The target is a bacterial HTH hxlR-type domain-containing protein, from a family of helix-turn-helix DNA-binding proteins. Its site is a hydrophobic surface spread over several helices, bordered by arginines and aspartates.

Target sequence: MKQSTPLPGRPVRGSHTGRPIMALLDLLGRRWVLRVLWELRDGSAPTFRQLQQRCGGVSSSVLTERLRELGEADLVEHTGEGYVLTGQGTALLGRLAPLDAWAADWHPKATRD

Starting minibinder, 76 residues: SAPEALLRNLADLLSAFGFDRDDSPFARGFRSLKERALESIERGELSEEIVDAAYDEFKDLLIAMVRAAFGPEIFQ

Folding the sequences together gives this model.
């Protein structure tokens, strides 16, 4: 059964208000979502079949649905050549990949003094 | 199989994003999840229930990590 794409202002699992962060985390926790984002990181614009091969085991129906969901969230788009991250998708991946470095350098206030 | 592929993908992603390299309590949770996913594959314990539980736990760990980093008000 098809699930609604978790978008800001739309009720999502674990949230009654549809707040953007909960919508994002619900999406990122779905099967194959992070893998698709990861495999698009080099900007090579793979075709559907190439992307499916990179993901290693995803069915065509699941990948189609993931790409639809990621498109509705403005994280992935299709050019005439293949699938790419949008500017928002690139920014999101950039924040996820360096979480280790971010945590080491994190300063919750502008000044600690 | 599909369950196996999903569990391998999860384990690979935890390493690729570096979620299991942090010294924080969240890195230990991510590392434990990775180890359990790989153990399930090794033992042939490959059901939709195991996959669902693994991905639910992954989401919960992400939520916990973001809450600790930004405080609970980000979820209000």
């Amino acid at each position: 059964m098809k699930q609604s794409t978790p978008l800001p202002g739309r009720p999502v699992r674990g949230s009654h208000t549809g707040r953007p962060i909960m919508a994002l985390l619900d999406l990122l926790g779905r099967r194959w979502v992070l893998r698709v984002l990861w495999e698009l990181r080099d900007g090579s614009a793979p075709t559907f079949r190439q992307l499916q091969q990179r993901c290693g085991g995803v069915s065509s129906s699941v990948l189609t649905e993931r790409l639809r969901e990621l498109g509705e969230a403005d994280l992935v788009e299709h050019t005439g050549e293949g699938y790419v991250l949008t500017g928002q998708g690139t920014a999101l991946l950039g924040r996820l990949a360096p979480l280790d470095a971010w945590a080491a350098d994190w300063h919750p206030k502008a000044t600690r003094d | 199989s599909a369950p196996e592929a999903l569990l391998r993908n999860l384990a690979d992603l935890l390493s690729a994003f570096g979620f299991d390299r942090d010294d924080s309590p969240f890195a230990r949770g991510f590392r434990s999840l990775k180890e359990r996913a790989l153990e399930s594959i090794e033992r042939g314990e490959l059901s939709e229930e195991i996959v669902d539980a693994a991905y639910d736990e992954f989401k919960d760990l992400l939520i916990a990590m973001v809450r600790a980093a930004f405080g609970p008000e980000i979820f209000q």

Every structure and binding outcome here comes from computation rather than experiment.

The starting design is the first lead. Its first helix lies along target Trp32, Leu34, Arg35 and Trp38, while its third runs from target Arg31 past Asp26 to Leu25 and Ile21. Each candidate mutates the binder and is compared with the current lead, on which it is built.

As long as Ala16→Tyr/Val51→Gln/Phe75→Gln is included, the binder is predicted to fall far short of the current lead. Originally Ala16 meets target Trp38, Val51 meets Arg31, and Phe75 covers Ile21, Met22 and Leu25. The candidate cannot be placed reliably; crowding and lost hydrophobic cover are both plausible causes.

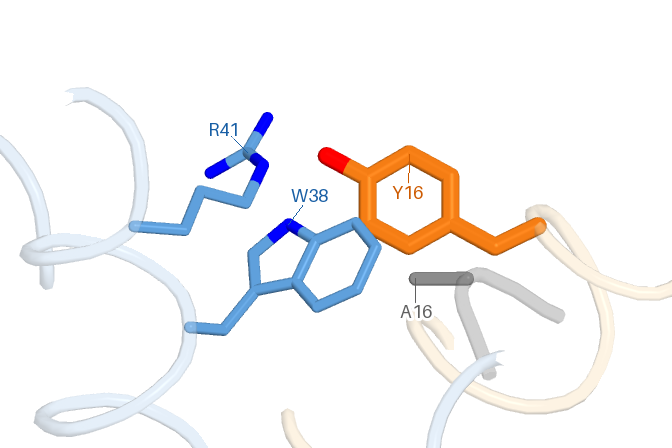
Ala16→Tyr overlaid on the lead's pose near target Trp38 and Arg41, with the old side chain gray, the new orange and target residues blue. Only one of the repeated predictions is pictured each time, with dashes for its possible hydrogen bonds; some don't hold up in repeat predictions, and the text doesn't count them.

Predicted binding verdict on Ala5→Ser/Tyr55→Lys/Asp56→Asn: much worse. In the lead, Ala5 touches target Trp32 and Tyr55 rests against target Arg31, while Asp56 has no consistent partner. No dependable arrangement emerges, perhaps because lysine brings positive charge toward that arginine.

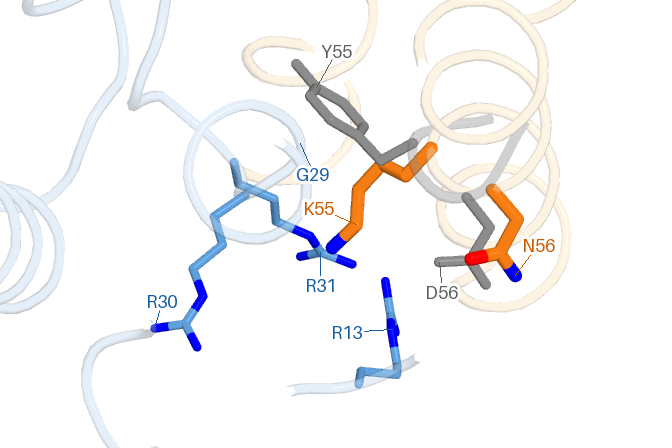
Tyr55→Lys/Asp56→Asn overlaid on the lead's pose near target Arg13, Arg30 and Arg31.

The way I see it, Leu6→Phe/Lys59→Arg/Phe70→Asp is a large loss for predicted binding. The lead's Leu6 contacts target Arg31 and Trp32, and its Lys59 pairs with target Asp26. Arginine keeps that charge, so the added bulk or the new aspartate may be responsible, but the candidate's placement is too uncertain to tell.

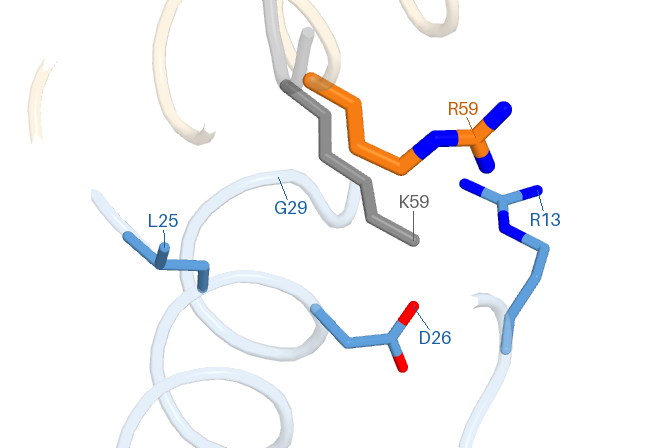
Lys59→Arg overlaid on the lead's pose near target Arg13 and Asp26.

After Asn9→Tyr/Phe19→Met/Phe70→Ile, modelled binding deteriorates sharply. Binder Asn9 hydrogen-bonds to target Arg35, whereas Phe19 only grazes target Leu96 and Phe70 makes no lasting contact. Losing the asparagine is a reasonable suspect, though there is no trustworthy complex to inspect.

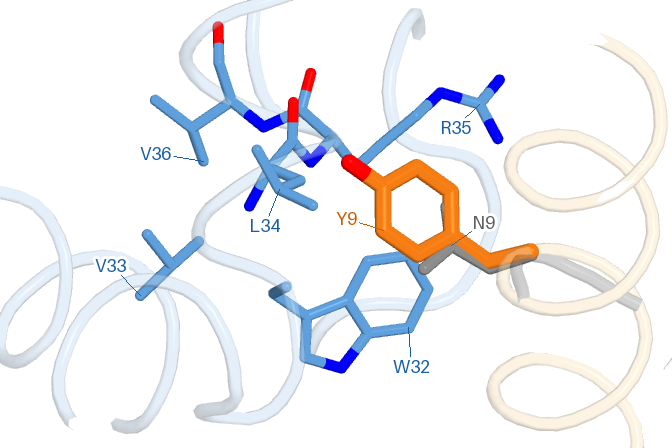
Asn9→Tyr overlaid on the lead's pose near target Trp32, Leu34 and Arg35.

With Phe17→Val, predicted engagement of the target wanes. The phenylalanine reaches target Leu34, Trp38, Leu93, Leu96 and Ala97. Short, branched valine probably cannot span this hydrophobic pocket, and this mutation alone leaves the binder without a well-defined position.

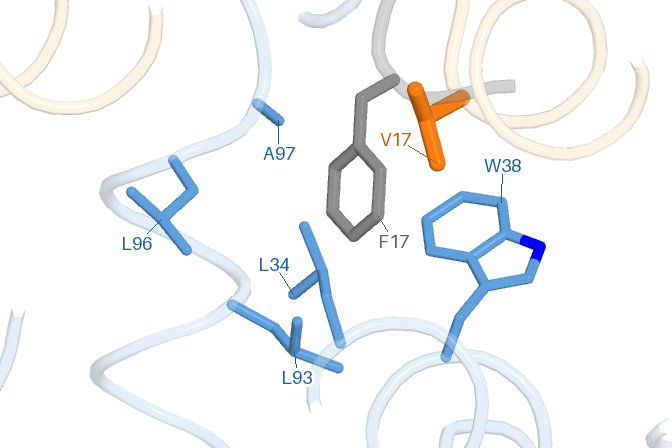
Phe17→Val among target Leu34, Trp38, Leu93, Leu96 and Ala97.

The expected effect of Ala69→Met is that binding gets much weaker. Binder Ala69 sits against target Trp102. The candidate finds no convincing fit, suggesting that there is room for a methyl group but not a long side chain.

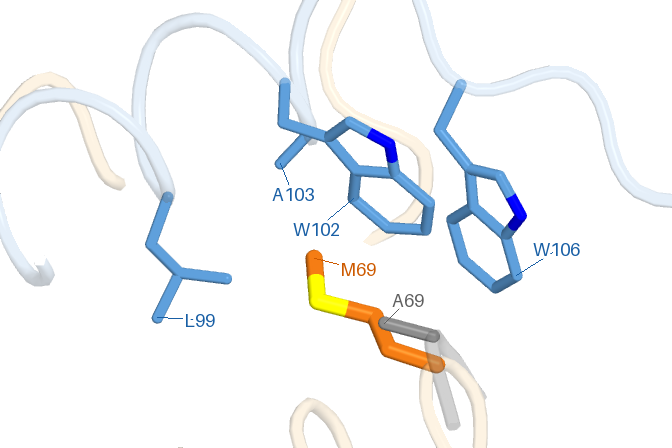
Ala69→Met near target Leu99, Trp102 and Trp106.

With Met65→Leu/Val66→Arg/Phe70→Val included, the binder is expected to underperform the current lead. Met65 originally touches target Leu99, and Val66 touches target Ile21 and Leu25. The new contacts are unresolved, but burying arginine against that nonpolar patch would probably be costly.

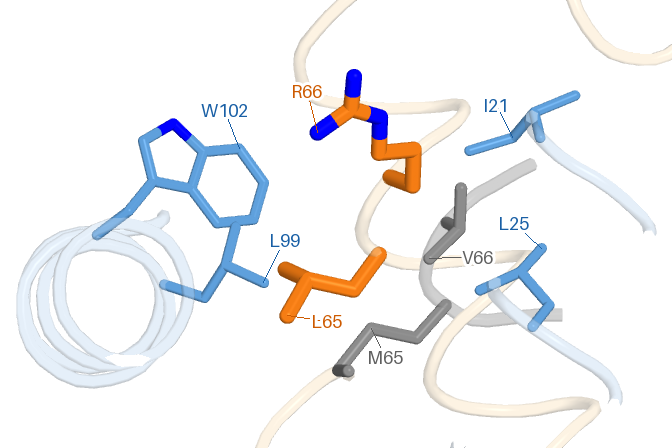
Met65→Leu/Val66→Arg near target Ile21, Leu25, Leu99 and Trp102.

Computed binding verdict on Leu13→Thr: greatly improved, making this the current lead. Leucine contacts target Leu34, Arg35 and Trp38; threonine keeps only Leu34. Lost contacts do not explain a gain, but a smaller residue may let the first helix settle more comfortably.

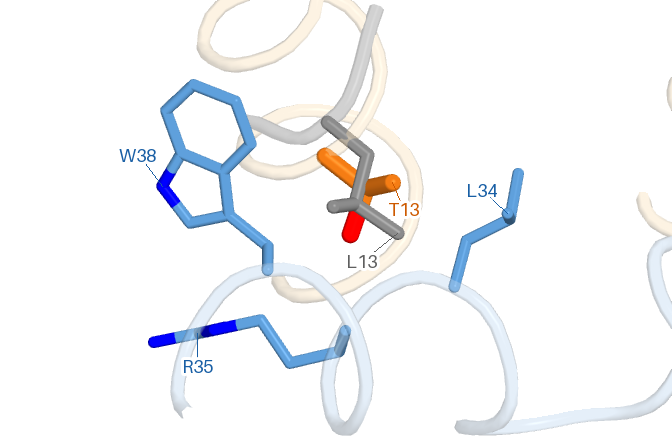
Leu13→Thr beside target Leu34, Arg35 and Trp38.

I read Glu48→Arg as a loss for predicted binding. Glutamate forms a salt bridge with target Arg31, while the new arginine finds no stable partner. Reversing the charge removes an attraction and may add repulsion.

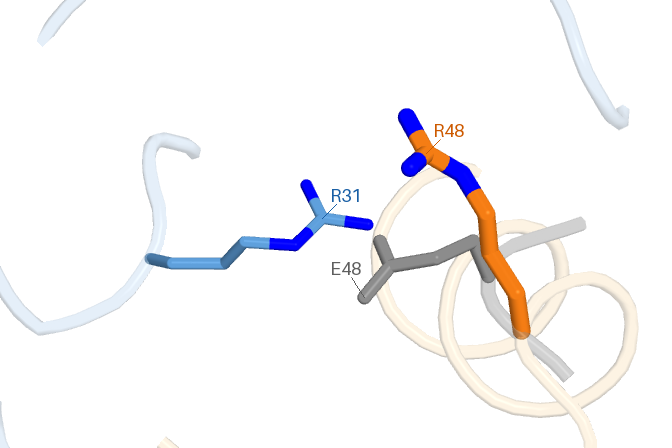
Glu48→Arg beside target Arg31.

After Phe17→Leu/Ile74→Met/Phe75→Glu, computed binding deteriorates severely. The lead's Phe17 fills the pocket by target Trp38, while its Ile74 and Phe75 cover the patch around target Ile21. Disturbing both hydrophobic anchors could explain why no reliable complex appears, though the mutations cannot be judged separately.

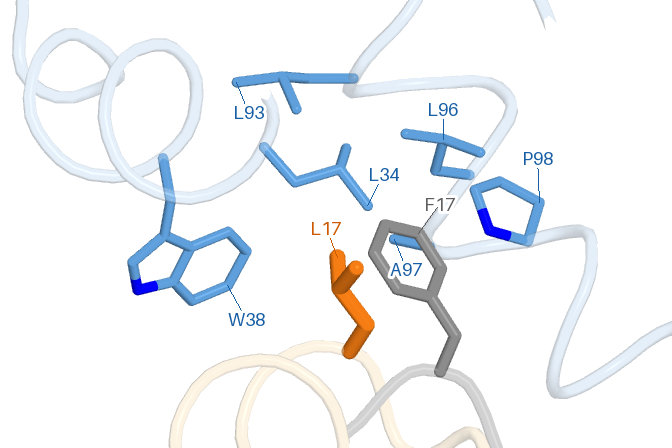
Phe17→Leu among target Leu34, Trp38, Leu93 and Leu96.

Modelled engagement by the Leu6→Asp candidate intensifies, and it becomes the current lead, retaining Thr13. Leucine simply rests against target Arg31 and Trp32. Aspartate keeps the Arg31 contact, adds a salt bridge to it and hydrogen-bonds to Trp32, apparently suiting this polar edge better. Elsewhere, binder Ser1 gains a hydrogen bond to the target Ser59 backbone, and binder Val51 and Tyr55 pick up target Arg31 and Arg30, respectively.

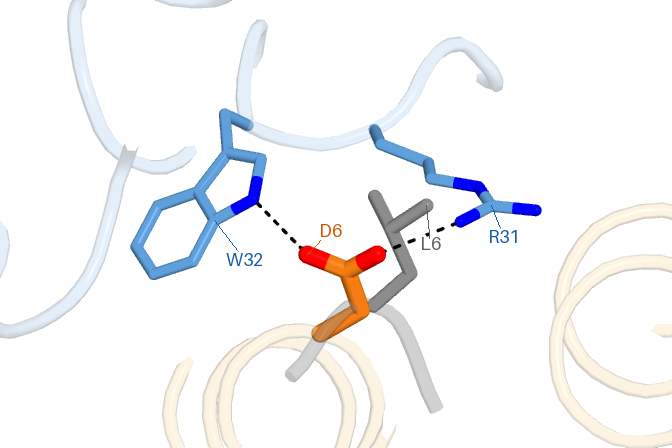
Leu6→Asp beside target Arg31 and Trp32.

The predicted effect of Leu14→Ile/Phe26→Val/Phe70→Tyr is stronger binding, and all three pass into the current lead. None consistently touches the target before or after, so the effect may come through repacking within the binder. Binder Phe19 now reaches target Leu34, and binder Arg21 meets target Pro98 and forms a salt bridge with Asp100. Binder Tyr55 lets go of target Arg30.

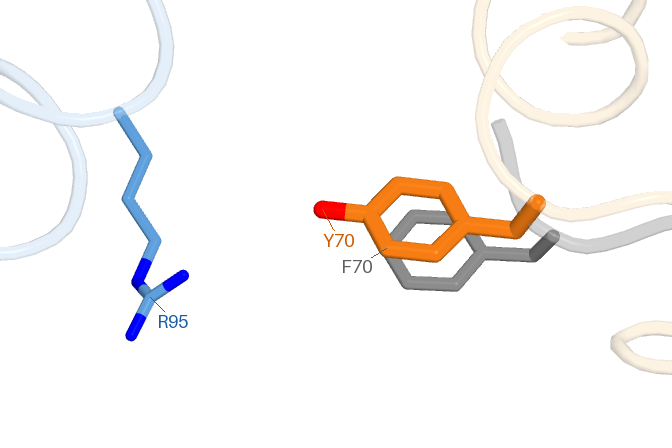
Phe70→Tyr shown with target Arg95.

As long as it carries Ser1→His/Asn9→Tyr/Ala16→Glu, the binder is predicted to trail the current lead badly. His1 loses the hydrogen bond to target Ser59. Tyr9 trades asparagine's bond to target Arg35 for bonds to the backbone of Leu34 and Arg35, and Glu16 puts a charge against target Trp38. The new hydrogen bonds apparently fail to offset the combined costs.

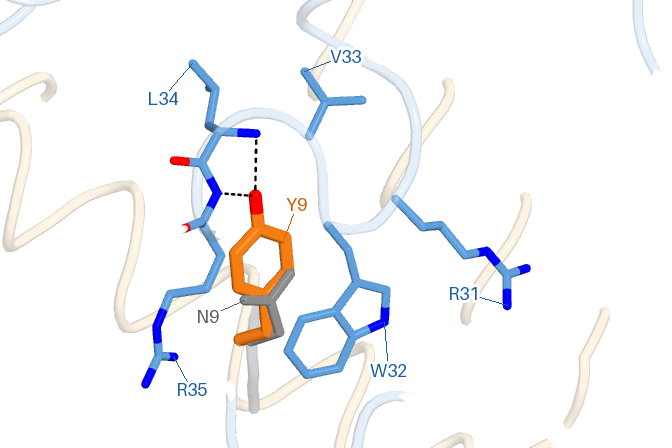
Asn9→Tyr beside target Trp32, Leu34 and Arg35.

Predicted binding verdict on Lys59→Val: steady, so lysine stays. It forms a salt bridge with target Asp26 but also lies near the positive target Arg13. Valine instead touches target Arg13 and Gly29, and the lost attraction may be balanced by relief from repulsion.

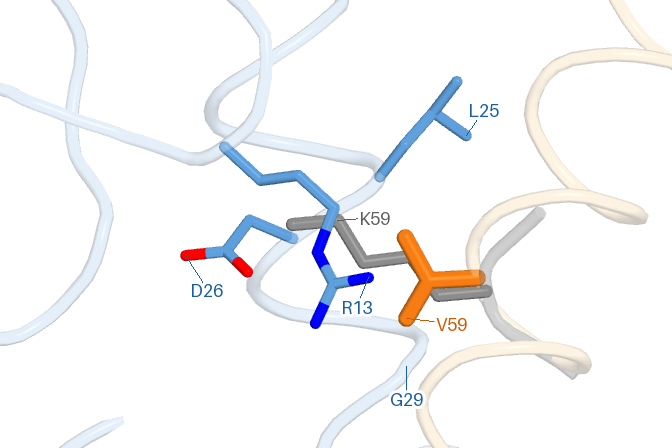
Lys59→Val near target Arg13, Asp26 and Gly29.

To my eye, Asn9→Ile/Arg21→Val/Asp56→Glu is a loss for modelled binding. Ile9 still touches target Trp32 and Arg35 but loses the hydrogen bond, and Val21 gives up target Pro98 and Asp100. Binder Ala5 also leaves target Gly57. A new salt bridge from Glu56 to target Arg13 seems insufficient compensation.

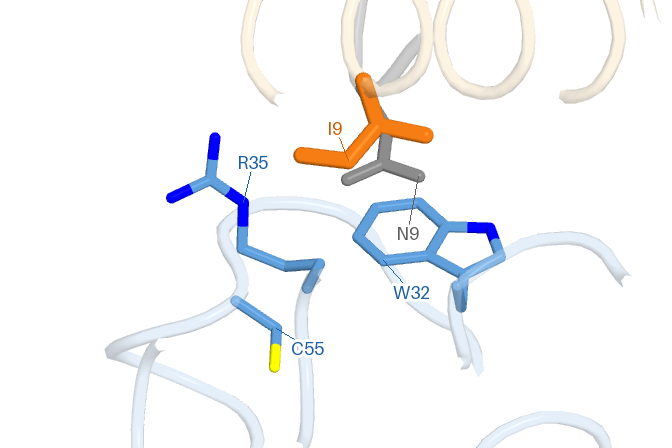
Asn9→Ile near target Trp32, Arg35 and Cys55.

After Asp22→Gly/Glu45→Asp/Phe58→Leu, predicted binding remains comparable, and the lead is kept. The two loop positions have no regular target partner. Leu58 only brushes target Gly29 and Leu34, which phenylalanine contacts more fully, and binder Phe19 and Arg21 slip off target Leu34 and Pro98, respectively. Those contacts appear dispensable in this combination.

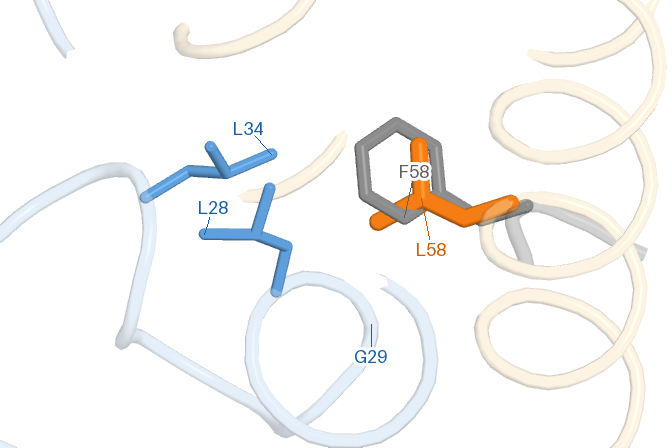
Phe58→Leu near target Leu28, Gly29 and Leu34.

With Phe19→Tyr, computed engagement persists essentially unchanged, and the mutation is not carried forward. Tyrosine exchanges contact with target Leu34 for a hydrogen bond to the target Leu96 backbone. Binder Leu62 picks up target Leu34, and binder Arg21 shifts from target Pro98 to Ala101, in what looks like an even trade.

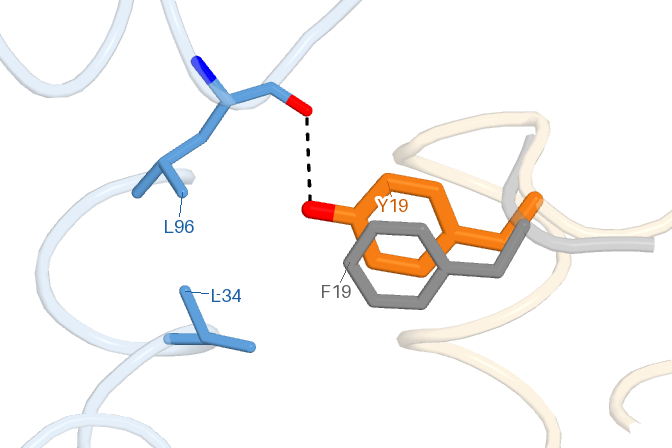
Phe19→Tyr near target Leu34 and Leu96.

The expected effect of Lys59→His is that binding gets neither stronger nor weaker, leaving the lead in place. Histidine touches target Arg13 and forgoes the salt bridge to Asp26. As with valine, this suggests that positive charge here brings little net benefit.

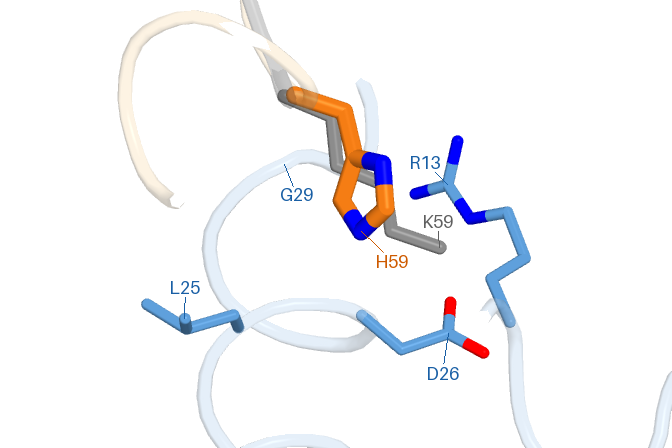
Lys59→His near target Arg13 and Asp26.

With Asn9→Phe/Phe17→Ala/Phe19→Trp included, the binder is predicted to do far worse than the current lead. The mutations remove the amide that bonds to target Arg35, strip the ring from the hydrophobic pocket and add bulk near target Leu34. The candidate has no credible placement, consistent with Phe17→Val, although any of the three could contribute.

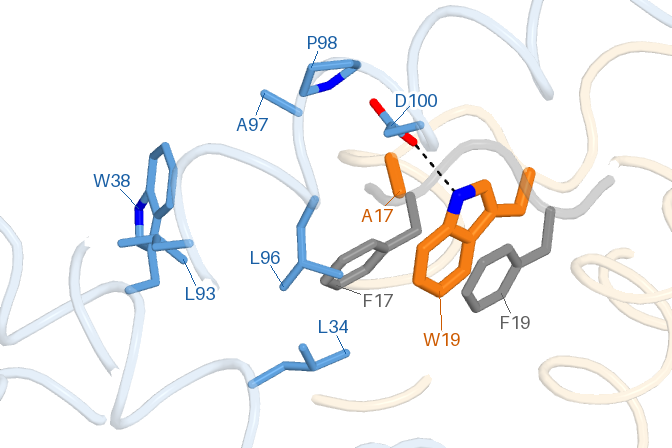
Phe17→Ala/Phe19→Trp near target Leu34, Trp38, Leu96 and Asp100.

The best design in the series carries Leu6→Asp/Leu13→Thr/Leu14→Ile/Phe26→Val/Phe70→Tyr. It is predicted to bind far better than the start, with a confidently modelled interface.

Its sequence: SAPEADLRNLADTISAFGFDRDDSPVARGFRSLKERALESIERGELSEEIVDAAYDEFKDLLIAMVRAAYGPEIFQ

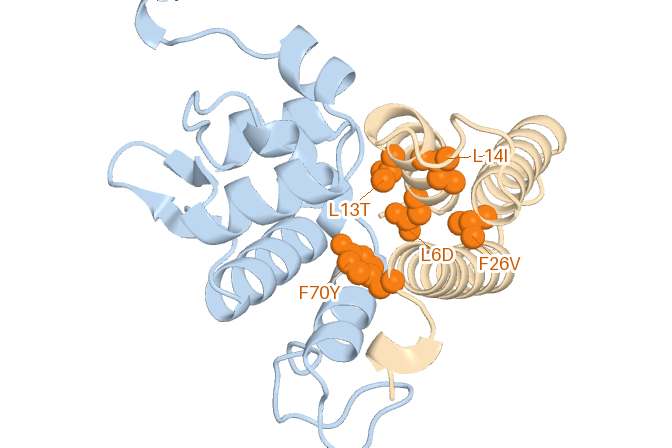
The final complex, with the target pale blue, the binder pale orange and side chains that differ from the start as orange spheres.

The predictions favor a binder with hydrophobic anchors and charged edges. Binder position 17 suits a large aromatic residue in the pocket formed by target Leu34, Trp38, Leu93, Leu96 and Ala97, and nearby position 13 does much better with threonine than leucine. Acidic residues at binder positions 6 and 48 are favored against target Arg31, which binder Asp52 also engages.

Evidence from combined mutations is less direct. It supports keeping binder Val66, Ile74 and Phe75 nonpolar over the patch of target Ile21, Met22 and Leu25, and retaining binder Asn9 for target Arg35 and binder Arg21 for target Asp100. Binder Ile14, Val26 and Tyr70 are favored as a set, while positions 19, 58 and 59 tolerate some variation.

The predictions argue against shrinking binder Phe17, putting a long side chain at 69 or placing positive charge at 48 and, more tentatively, against bulk or charge at 16 and charged residues over the hydrophobic patch.